The target is a DUF5666 domain-containing protein, or one domain of it, from a Solirubrobacterales bacterium: MKRIAALAATATVLAIPAAAQANTIDQEGFIAGDKSATVRLRVKVTNGEAKKIGGFRVKNVEANCGKKVIRIQLTALVPVKVESDGGFKVRLPDGDGGVLRISGNVEDSGHSTVGSLKTNDFKAGDMTCMVSKQRFTTASN

Its site combines strands with neighboring loops. The starting binder is an antibody Fv, numbered sequentially along each chain: VH: QVQLVQSGAEVKKPGSSVKVSCKASGYTFNAYSIHWVRQAPGQGLEWMGWIFIFDGYTQYNEKFKGRVTITADKSTSTAYMELSSLRSEDTAVYYCAREGFYRNYWGQGTTVTVSS VL: DIQMTQSPSSLSASVGDRVTITCKASQNINKWLAWYQQKPGKAPKSLISSANKLQSGVPSRFSGSGSGTDFTLTISSLQPEDFATYFCQQDLPPPWTFGQGTKVEIK

Predicted complex (target, then binder):
């Protein structure tokens, strides 16, 4: 009987030039103490460092309109810089005197975020409303 | 894994104070709130208050009328609940809980007995 | 405050029985209700969140239903390890409020 020759194959790994590892991390979470109000956002990460945060979508958050309370959606989609300590600030005017402010810290190399959001007075039809300071937590899944 | 490990059982006299600790691990402590809930013997659960760790914001159940103080130490990942002017009806198991989007996570409980 | 009313306060059932526990909220809480199991000397264990979302590691014989003000926990075939007290919780803005509990005893 002839033996079948075993060919030893050496795996050749193609050398791929090292490039900066960049990715986008989606996070979701909630207004602290009110899980019915949800927060979604995106963090852009390069080599494990959070660089930008944006794509904020806040649903079902309370707004106070005098004696009436309503539930609204807030968005802040344009990314802002994340500082080296993880801090960020968003300021988004509505063009009619209202301003949305979001601030906080990106944590865990872009895998969680903690912060707060608020508005000054803004117009909602015939009402003048505001969102008092709301605290939020988000994380990747 | 998310873990909340609480301090040991306490026996206290009426009029004194108790401070219960809750050490967190397995998640970013700074990013979540901690709630405190108690359960008297044979009774249901009663919410005492919460702290948002990031900025230290607290809110308390009015029933306690300023007898409860909730604090946190970020450097040790530990939350604290202090209940002052203890009464016999404060005898209970005290729980810390981390609020999560999909579920809450509970500590093992700390038995506080108030007796003369 | 949102008050949570459970019924019954206790029940006795045999292994294999279908058990139903109800929870009623004093106002609309949408789906923001959790169910817990608690055995003597232990912390509450999460069973169900958001009215009907079964938690990881919880047997499929447990199910939750309802929205708005009326909620139900069902154990489709009671097992000996299901002897415990069951609580509902509204999981909306503080104060958190809990049902008074339902003690399930095995005949």
């Amino acid at each position: 009987m002839k033996r079948i020759a075993a060919l030893a194959a050496t795996a050749t790994v193609l050398a791929i030039p090292a490039a900066a590892q960049a990715n986008t991390i989606d996070q979701e979470g909630f207004i602290a103490g009110d899980k019915s109000a949800t927060v979604r956002l995106r963090v852009k990460v390069t080599n494990g460092e959070a660089k930008k945060i944006g794509g904020f979508r806040v649903k079902n958050v309370e707004a106070n309109c005098g004696k009436k309370v309503i539930r609204i959606q807030l968005t802040a989609l344009v990314p802002v810089k994340v500082e080296s300590d993880g801090g960020f600030k968003v300021r988004l005017p509505d063009g009619d005197g209202g301003v949305l402010r979001i601030s906080g810290n990106v944590e865990d190399s872009g895998h969680s975020t903690v912060g707060s959001l608020k508005t000054n007075d803004f117009k909602a039809g015939d009402m003048t409303c505001m969102v008092s300071k709301q605290r939020f937590t988000t994380a990747s899944n | 894994q998310v873990q909340l490990v609480q301090s040991g059982a306490e026996v206290k006299k009426p009029g004194s104070s108790v401070k219960v600790s809750c050490k967190a691990s397995g998640y970013t402590f700074n990013a979540y709130s901690i709630h405190w809930v108690r359960q008297a013997p044979g009774q249901g659960l009663e919410w005492m208050g919460w702290i948002f760790i990031f900025d230290g914001y607290t809110q308390y159940n009015e029933k306690f009328k300023g007898r409860v103080t909730i604090t946190a130490d970020k450097s040790t990942s530990t939350a604290y609940m202090e209940l002052s002017s203890l009464r016999s009806e404060d005898t209970a198991v005290y729980y810390c809980a981390r609020e999560g989007f999909y579920r809450n996570y509970w500590g093992q409980g700390t038995t506080v007995t108030v007796s003369s | 405050d949102i008050q949570m009313t459970q019924s019954p306060s206790s029940l006795s059932a045999s292994v294999g029985d279908r058990v139903t526990i109800t929870c009623k909220a004093s106002q609309n809480i949408n789906k923001w209700l959790a169910w817990y199991q608690q055995k003597p000397g232990k912390a509450p264990k999460s069973l169900i969140s958001s009215a009907n979302k079964l938690q990881s590691g919880v047997p499929s014989r447990f199910s939750g239903s309802g929205s708005g003000t009326d909620f139900t926990l069902t154990i489709s075939s009671l097992q000996p390890e299901d002897f415990a007290t069951y609580f509902c919780q509204q999981d909306l803005p503080p104060p958190w409020t809990f049902g008074q509990g339902t003690k399930v005893e095995i005949k």

Every structure and verdict here comes from computation, with no affinity measured.

## Mutant 1

Problem. Heavy Tyr57 rests against target Arg135, and heavy Tyr102 hydrogen-bonds to target Glu28. Which way, if any, do Y57E and Y102T move predicted binding?

Solution. Sharply downward, leaving no reliable pose. Losing either ring could be responsible, and the starting design remains the current lead.

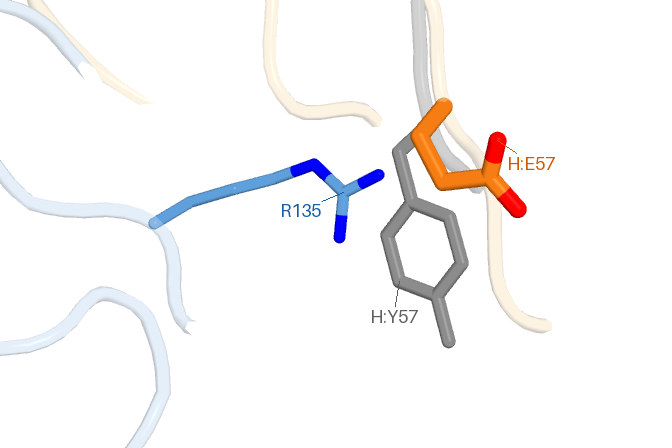
Heavy Y57E beside target Arg135, with the old side chain gray, the new orange and target residues blue. These views use one predicted model apiece and draw its polar contacts as dashes; the text goes by what most predictions agree on, which may be fewer bonds.

## Mutant 2

Problem. Heavy Asn30 hydrogen-bonds to target Glu107, and light Pro94 touches target Gly33. Is predicted binding lost with N30T and P94T?

Solution. No, it's gained, and both swaps carry forward. Thr30 only grazes the target, but light Thr94 and Leu92 form backbone hydrogen bonds with target Gly33 and Lys35. Unlike proline, threonine has a backbone NH to donate, which may outweigh contacts lost from heavy CDR-H3, though neither swap is tested alone.

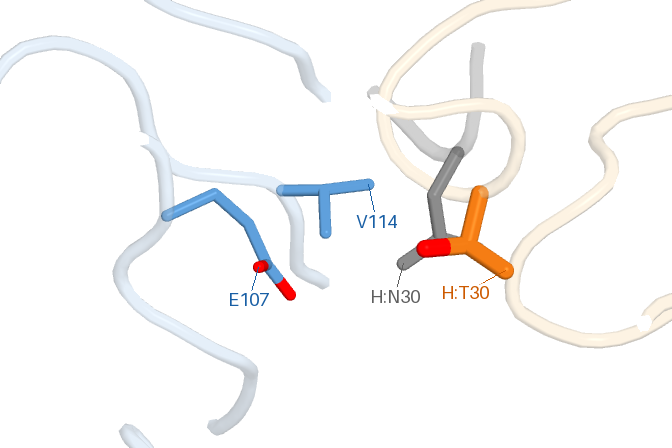
Heavy N30T near target Glu107 and Val114.

## Mutant 3

Problem. Light Leu92 lies against target Lys35 and Ser36, while light Thr94 bonds to target Gly33. L92Y with T94P: keep or toss?

Solution. Toss; predicted binding worsens greatly, with no dependable pose. Restoring proline plausibly breaks the backbone pairing, but the starting design accommodated it, so the bulky tyrosine may contribute.

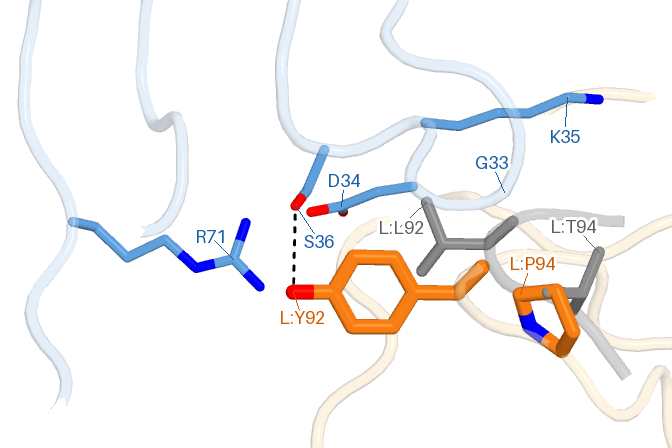
Light L92Y and T94P beside target Gly33 to Ser36 and Arg71.

## Mutant 4

Problem. Heavy Thr28 touches target Glu107 and hydrogen-bonds to Asp108; light Leu92 contacts target Lys35 and Ser36. Are T28S and L92D a good or bad idea?

Solution. Bad idea; predicted binding plummets, and the pose becomes uncertain. Both swaps remove packing surface, and aspartate might repel target Asp34, but their effects cannot be separated.

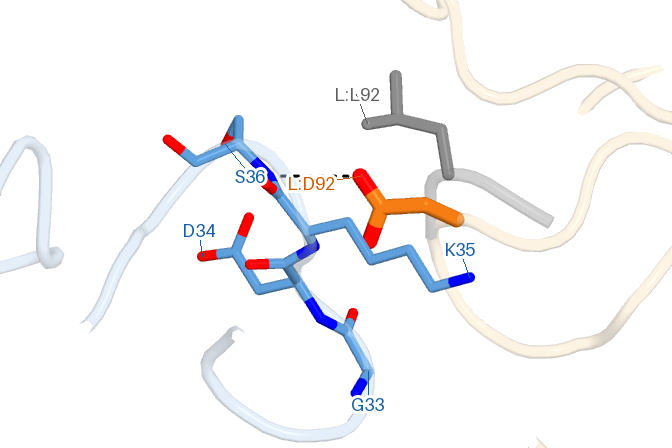
Light L92D beside target Gly33 to Ser36.

## Mutant 5

Problem. Heavy Tyr32 touches target Thr137, and heavy Tyr57 touches target Arg135. Where do Y32W and Y57L move predicted binding?

Solution. It stays about put, and the current lead stands. Both replacements keep those contacts, suggesting that neither position specifically needs tyrosine.

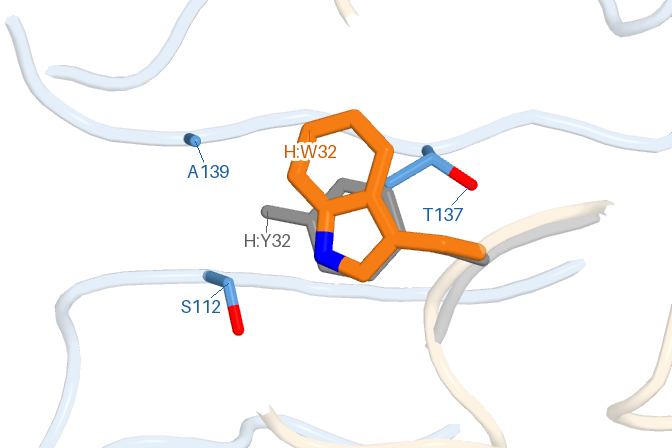
Heavy Y32W near target Ser112, Thr137 and Ala139.

## Mutant 6

Problem. Heavy Asp55 forms salt bridges with target Lys133 and Arg135, and heavy Tyr57 leans on that arginine. Is predicted binding lost with D55N and Y57K?

Solution. Yes, it declines steeply, and no convincing pose emerges. Removing a negative charge and adding a positive one probably suits this basic patch poorly, though either swap could dominate.

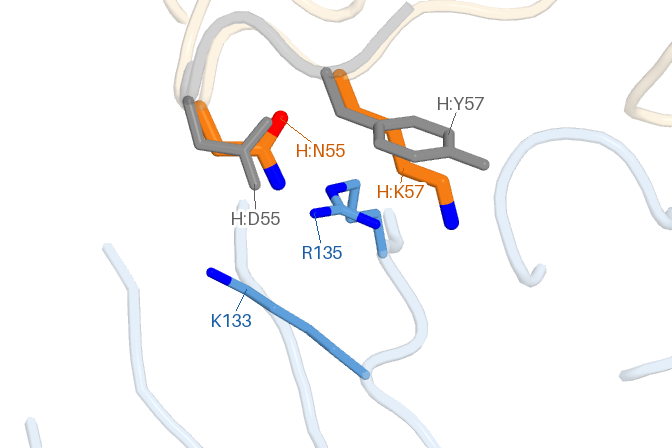
Heavy D55N and Y57K, overlaid on the current lead's pose, near target Lys133 and Arg135.

## Mutant 7

Problem. Heavy Asp55 pairs with target Lys133 and Arg135. D55N alone: keep or toss?

Solution. Toss; predicted binding is far worse, again without a trustworthy pose. Asparagine has nearly the same shape but no charge, so the salt bridges appear essential. This swap could account for the previous result by itself.

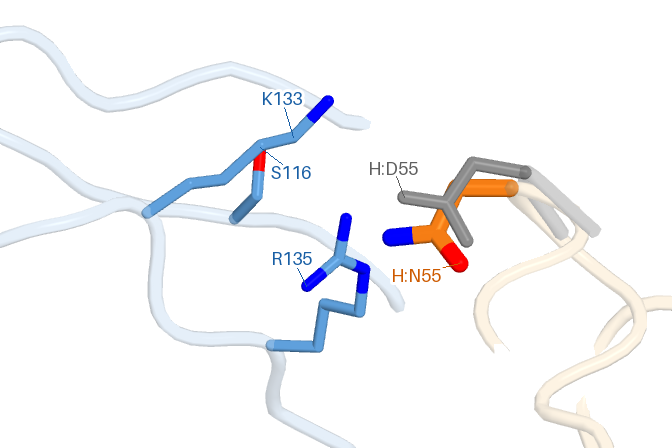
Heavy D55N, overlaid on the current lead's pose, near target Ser116, Lys133 and Arg135.

## Mutant 8

Problem. Heavy Phe52 nestles among target Ala32, Val114, Arg135 and Phe136. Is F52A a good or bad idea?

Solution. Bad idea; predicted binding drops drastically, with no settled pose. Alanine's methyl probably cannot fill the largely nonpolar space the ring occupies.

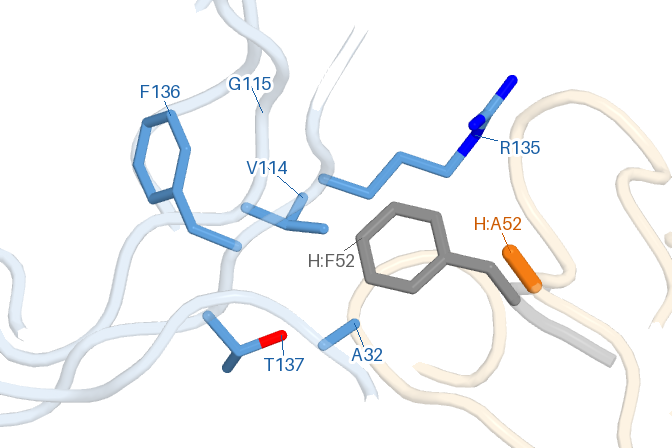
Heavy F52A, overlaid on the current lead's pose, among target Ala32, Val114, Arg135 and Phe136.

## Mutant 9

Problem. Light Pro93 only brushes target Gly33 and Asp34. Which way, if any, does P93K move predicted binding?

Solution. Strongly upward, making this the current lead. Lys93 settles against Asp34, although it also approaches the like-charged target Arg71. Charge complementarity or a freer backbone may help, but no salt bridge appears, and the contacts do not fully explain so large a gain.

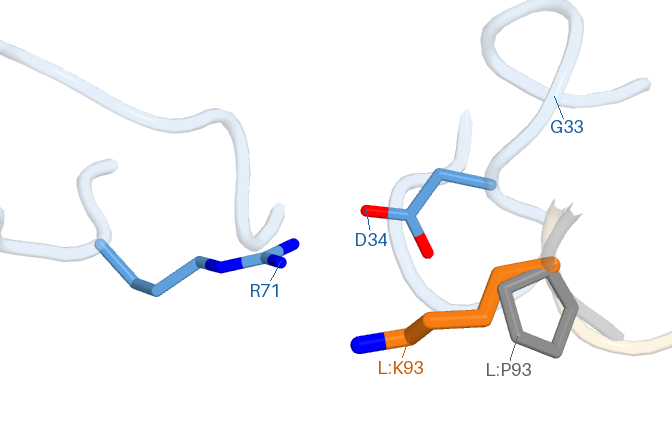
Light P93K near target Gly33, Asp34 and Arg71.

## Mutant 10

Problem. Heavy Ser33 grazes target Ala32, and light Asp91 forms a salt bridge with target Lys35. Is predicted binding lost with S33V and D91E?

Solution. Yes, it declines, so both are dropped. Val33 still makes little contact, Glu91 loses the bridge, and heavy Tyr32 comes off target Thr137. Glutamate's extra length may misplace the charge, although valine could share the blame.

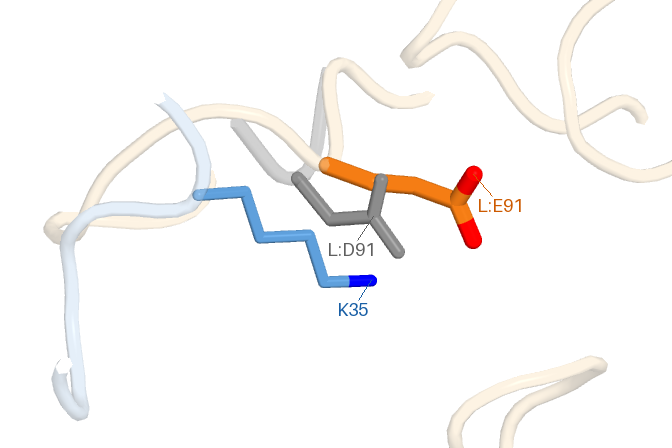
Light D91E beside target Lys35.

## Mutant 11

Problem. Heavy Ala31 hydrogen-bonds through its backbone to target Thr137. Heavy Phe101 covers target Gly29, Phe30 and Thr137 to Ala139. A31V with F101H: keep or toss?

Solution. Keep; predicted binding improves, and both join the current lead. Val31 retains the hydrogen bond and reaches target Glu107 and Ser112, while His101 keeps only Phe30. Valine's added packing is a plausible reason, but the pair leaves credit unresolved.

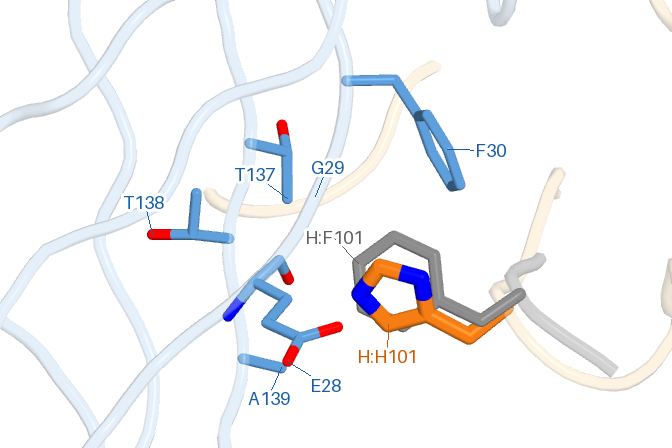
Heavy F101H near target Glu28 to Phe30 and Thr137 to Ala139.

## Mutant 12

Problem. Heavy Trp50 touches target Ala32, and heavy Phe54 lies across target Gly104, Asn105, Val114 and Gly115. Are W50Y and F54W a good or bad idea?

Solution. Neither, really; predicted binding holds steady, and neither is adopted. Tyr50 still meets Ala32, while Trp54 extends to target Ser103 and hydrogen-bonds to Asn105. Both spots seem to accept a different ring.

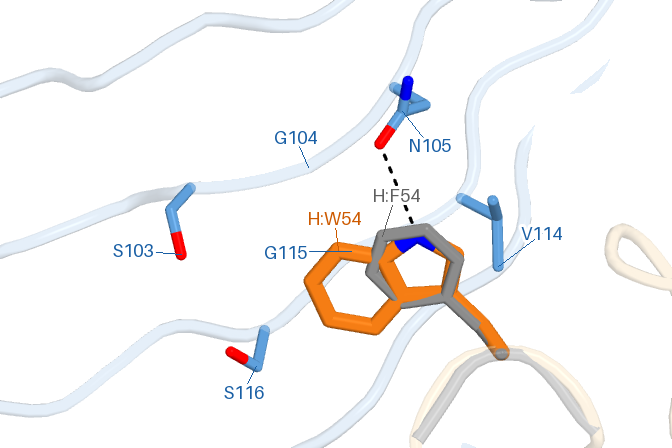
Heavy F54W near target Ser103 to Asn105 and Val114 to Ser116.

## Mutant 13

Problem. Heavy Phe54 covers the target strands around Gly104 and Val114, and heavy Tyr57 meets target Arg135. Where do F54K and Y57K move predicted binding?

Solution. Essentially nowhere, so the current lead stands. Lys54 keeps most of the packing and hydrogen-bonds to target Asn105, while Lys57 still touches Arg135. Lysine's hydrocarbon stem apparently substitutes for a ring, further implicating D55N in mutant 6.

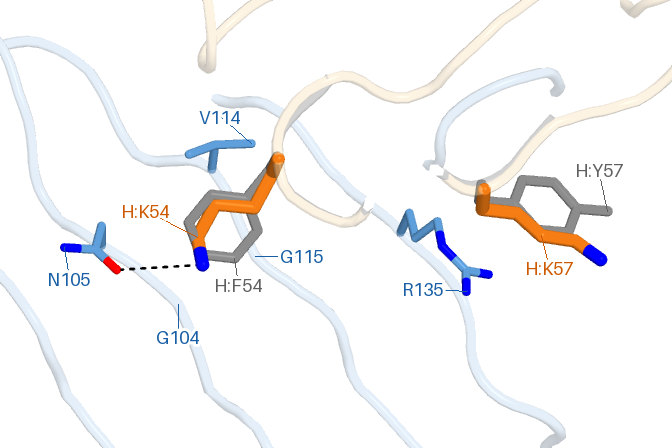
Heavy F54K and Y57K near target Gly104, Asn105, Val114 and Arg135.

## Mutant 14

Problem. Light Leu92 and Thr94 pair with the target backbone at Lys35 and Gly33. Is predicted binding lost with L92R and T94V?

Solution. No, it's preserved, though neither swap carries forward. Both backbone bonds survive, even as Arg92 nears target Arg71 and light Lys93 slips off target Asp34. The pairing seems to matter more than these particular side chains.

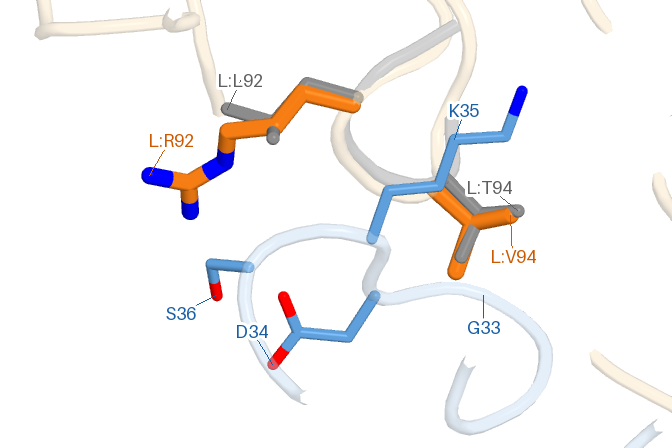
Light L92R and T94V beside target Gly33 to Ser36.

## Mutant 15

Problem. Heavy Tyr102 now just skims target Asn141, and light Thr94 bonds to target Gly33. Y102L with T94I: keep or toss?

Solution. Either; predicted binding is about unchanged, and the current lead stays. Leu102 makes no lasting contact, while Ile94 keeps the backbone bond. Tyr102 and the Thr94 hydroxyl both look dispensable at this stage.

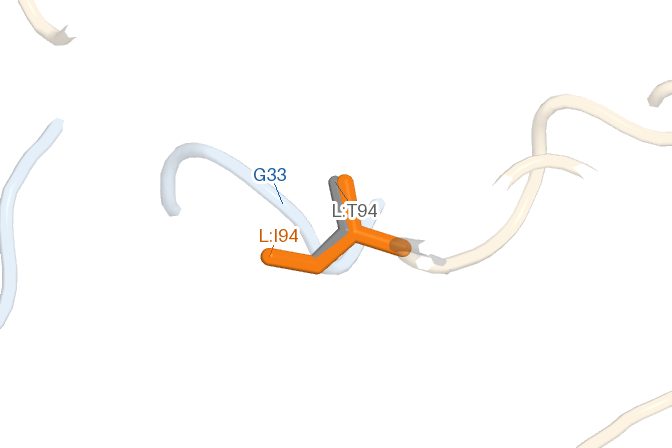
Light T94I beside target Gly33.

## What the predictions favor

The best design is mutant 11, carrying heavy N30T, A31V and F101H with light P93K and P94T. Its modelled interface is confident, and its predicted binding is far better than the start's: VH: QVQLVQSGAEVKKPGSSVKVSCKASGYTFTVYSIHWVRQAPGQGLEWMGWIFIFDGYTQYNEKFKGRVTITADKSTSTAYMELSSLRSEDTAVYYCAREGHYRNYWGQGTTVTVSS VL: DIQMTQSPSSLSASVGDRVTITCKASQNINKWLAWYQQKPGKAPKSLISSANKLQSGVPSRFSGSGSGTDFTLTISSLQPEDFATYFCQQDLKTPWTFGQGTKVEIK

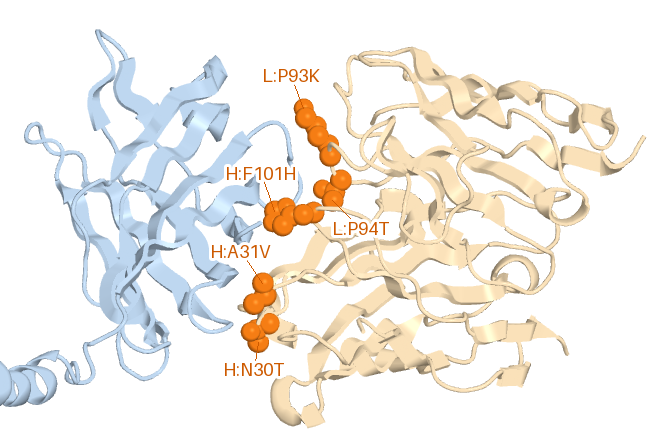
The final complex, with target pale blue, binder pale orange and changed side chains as orange spheres.

The predictions favor a negative charge at heavy 55, facing target Lys133 and Arg135, and a large nonpolar ring at heavy 52. Neutralizing the first or truncating the second is best avoided.

Along target Gly33 to Lys35, they favor backbone pairing through light 92 and 94, lysine at light 93, and probably a short acid at light 91. Threonine, valine and isoleucine all serve at light 94, and leucine or arginine at light 92. Proline at 94 and tyrosine or aspartate at 92 deserve caution, though each fares badly only alongside another swap.

Heavy Val31 and His101 are favored as a pair. Heavy 32, 50, 54 and 57 accept several sizeable side chains that preserve packing, with no predicted gain, although glutamate at heavy 57 remains suspect.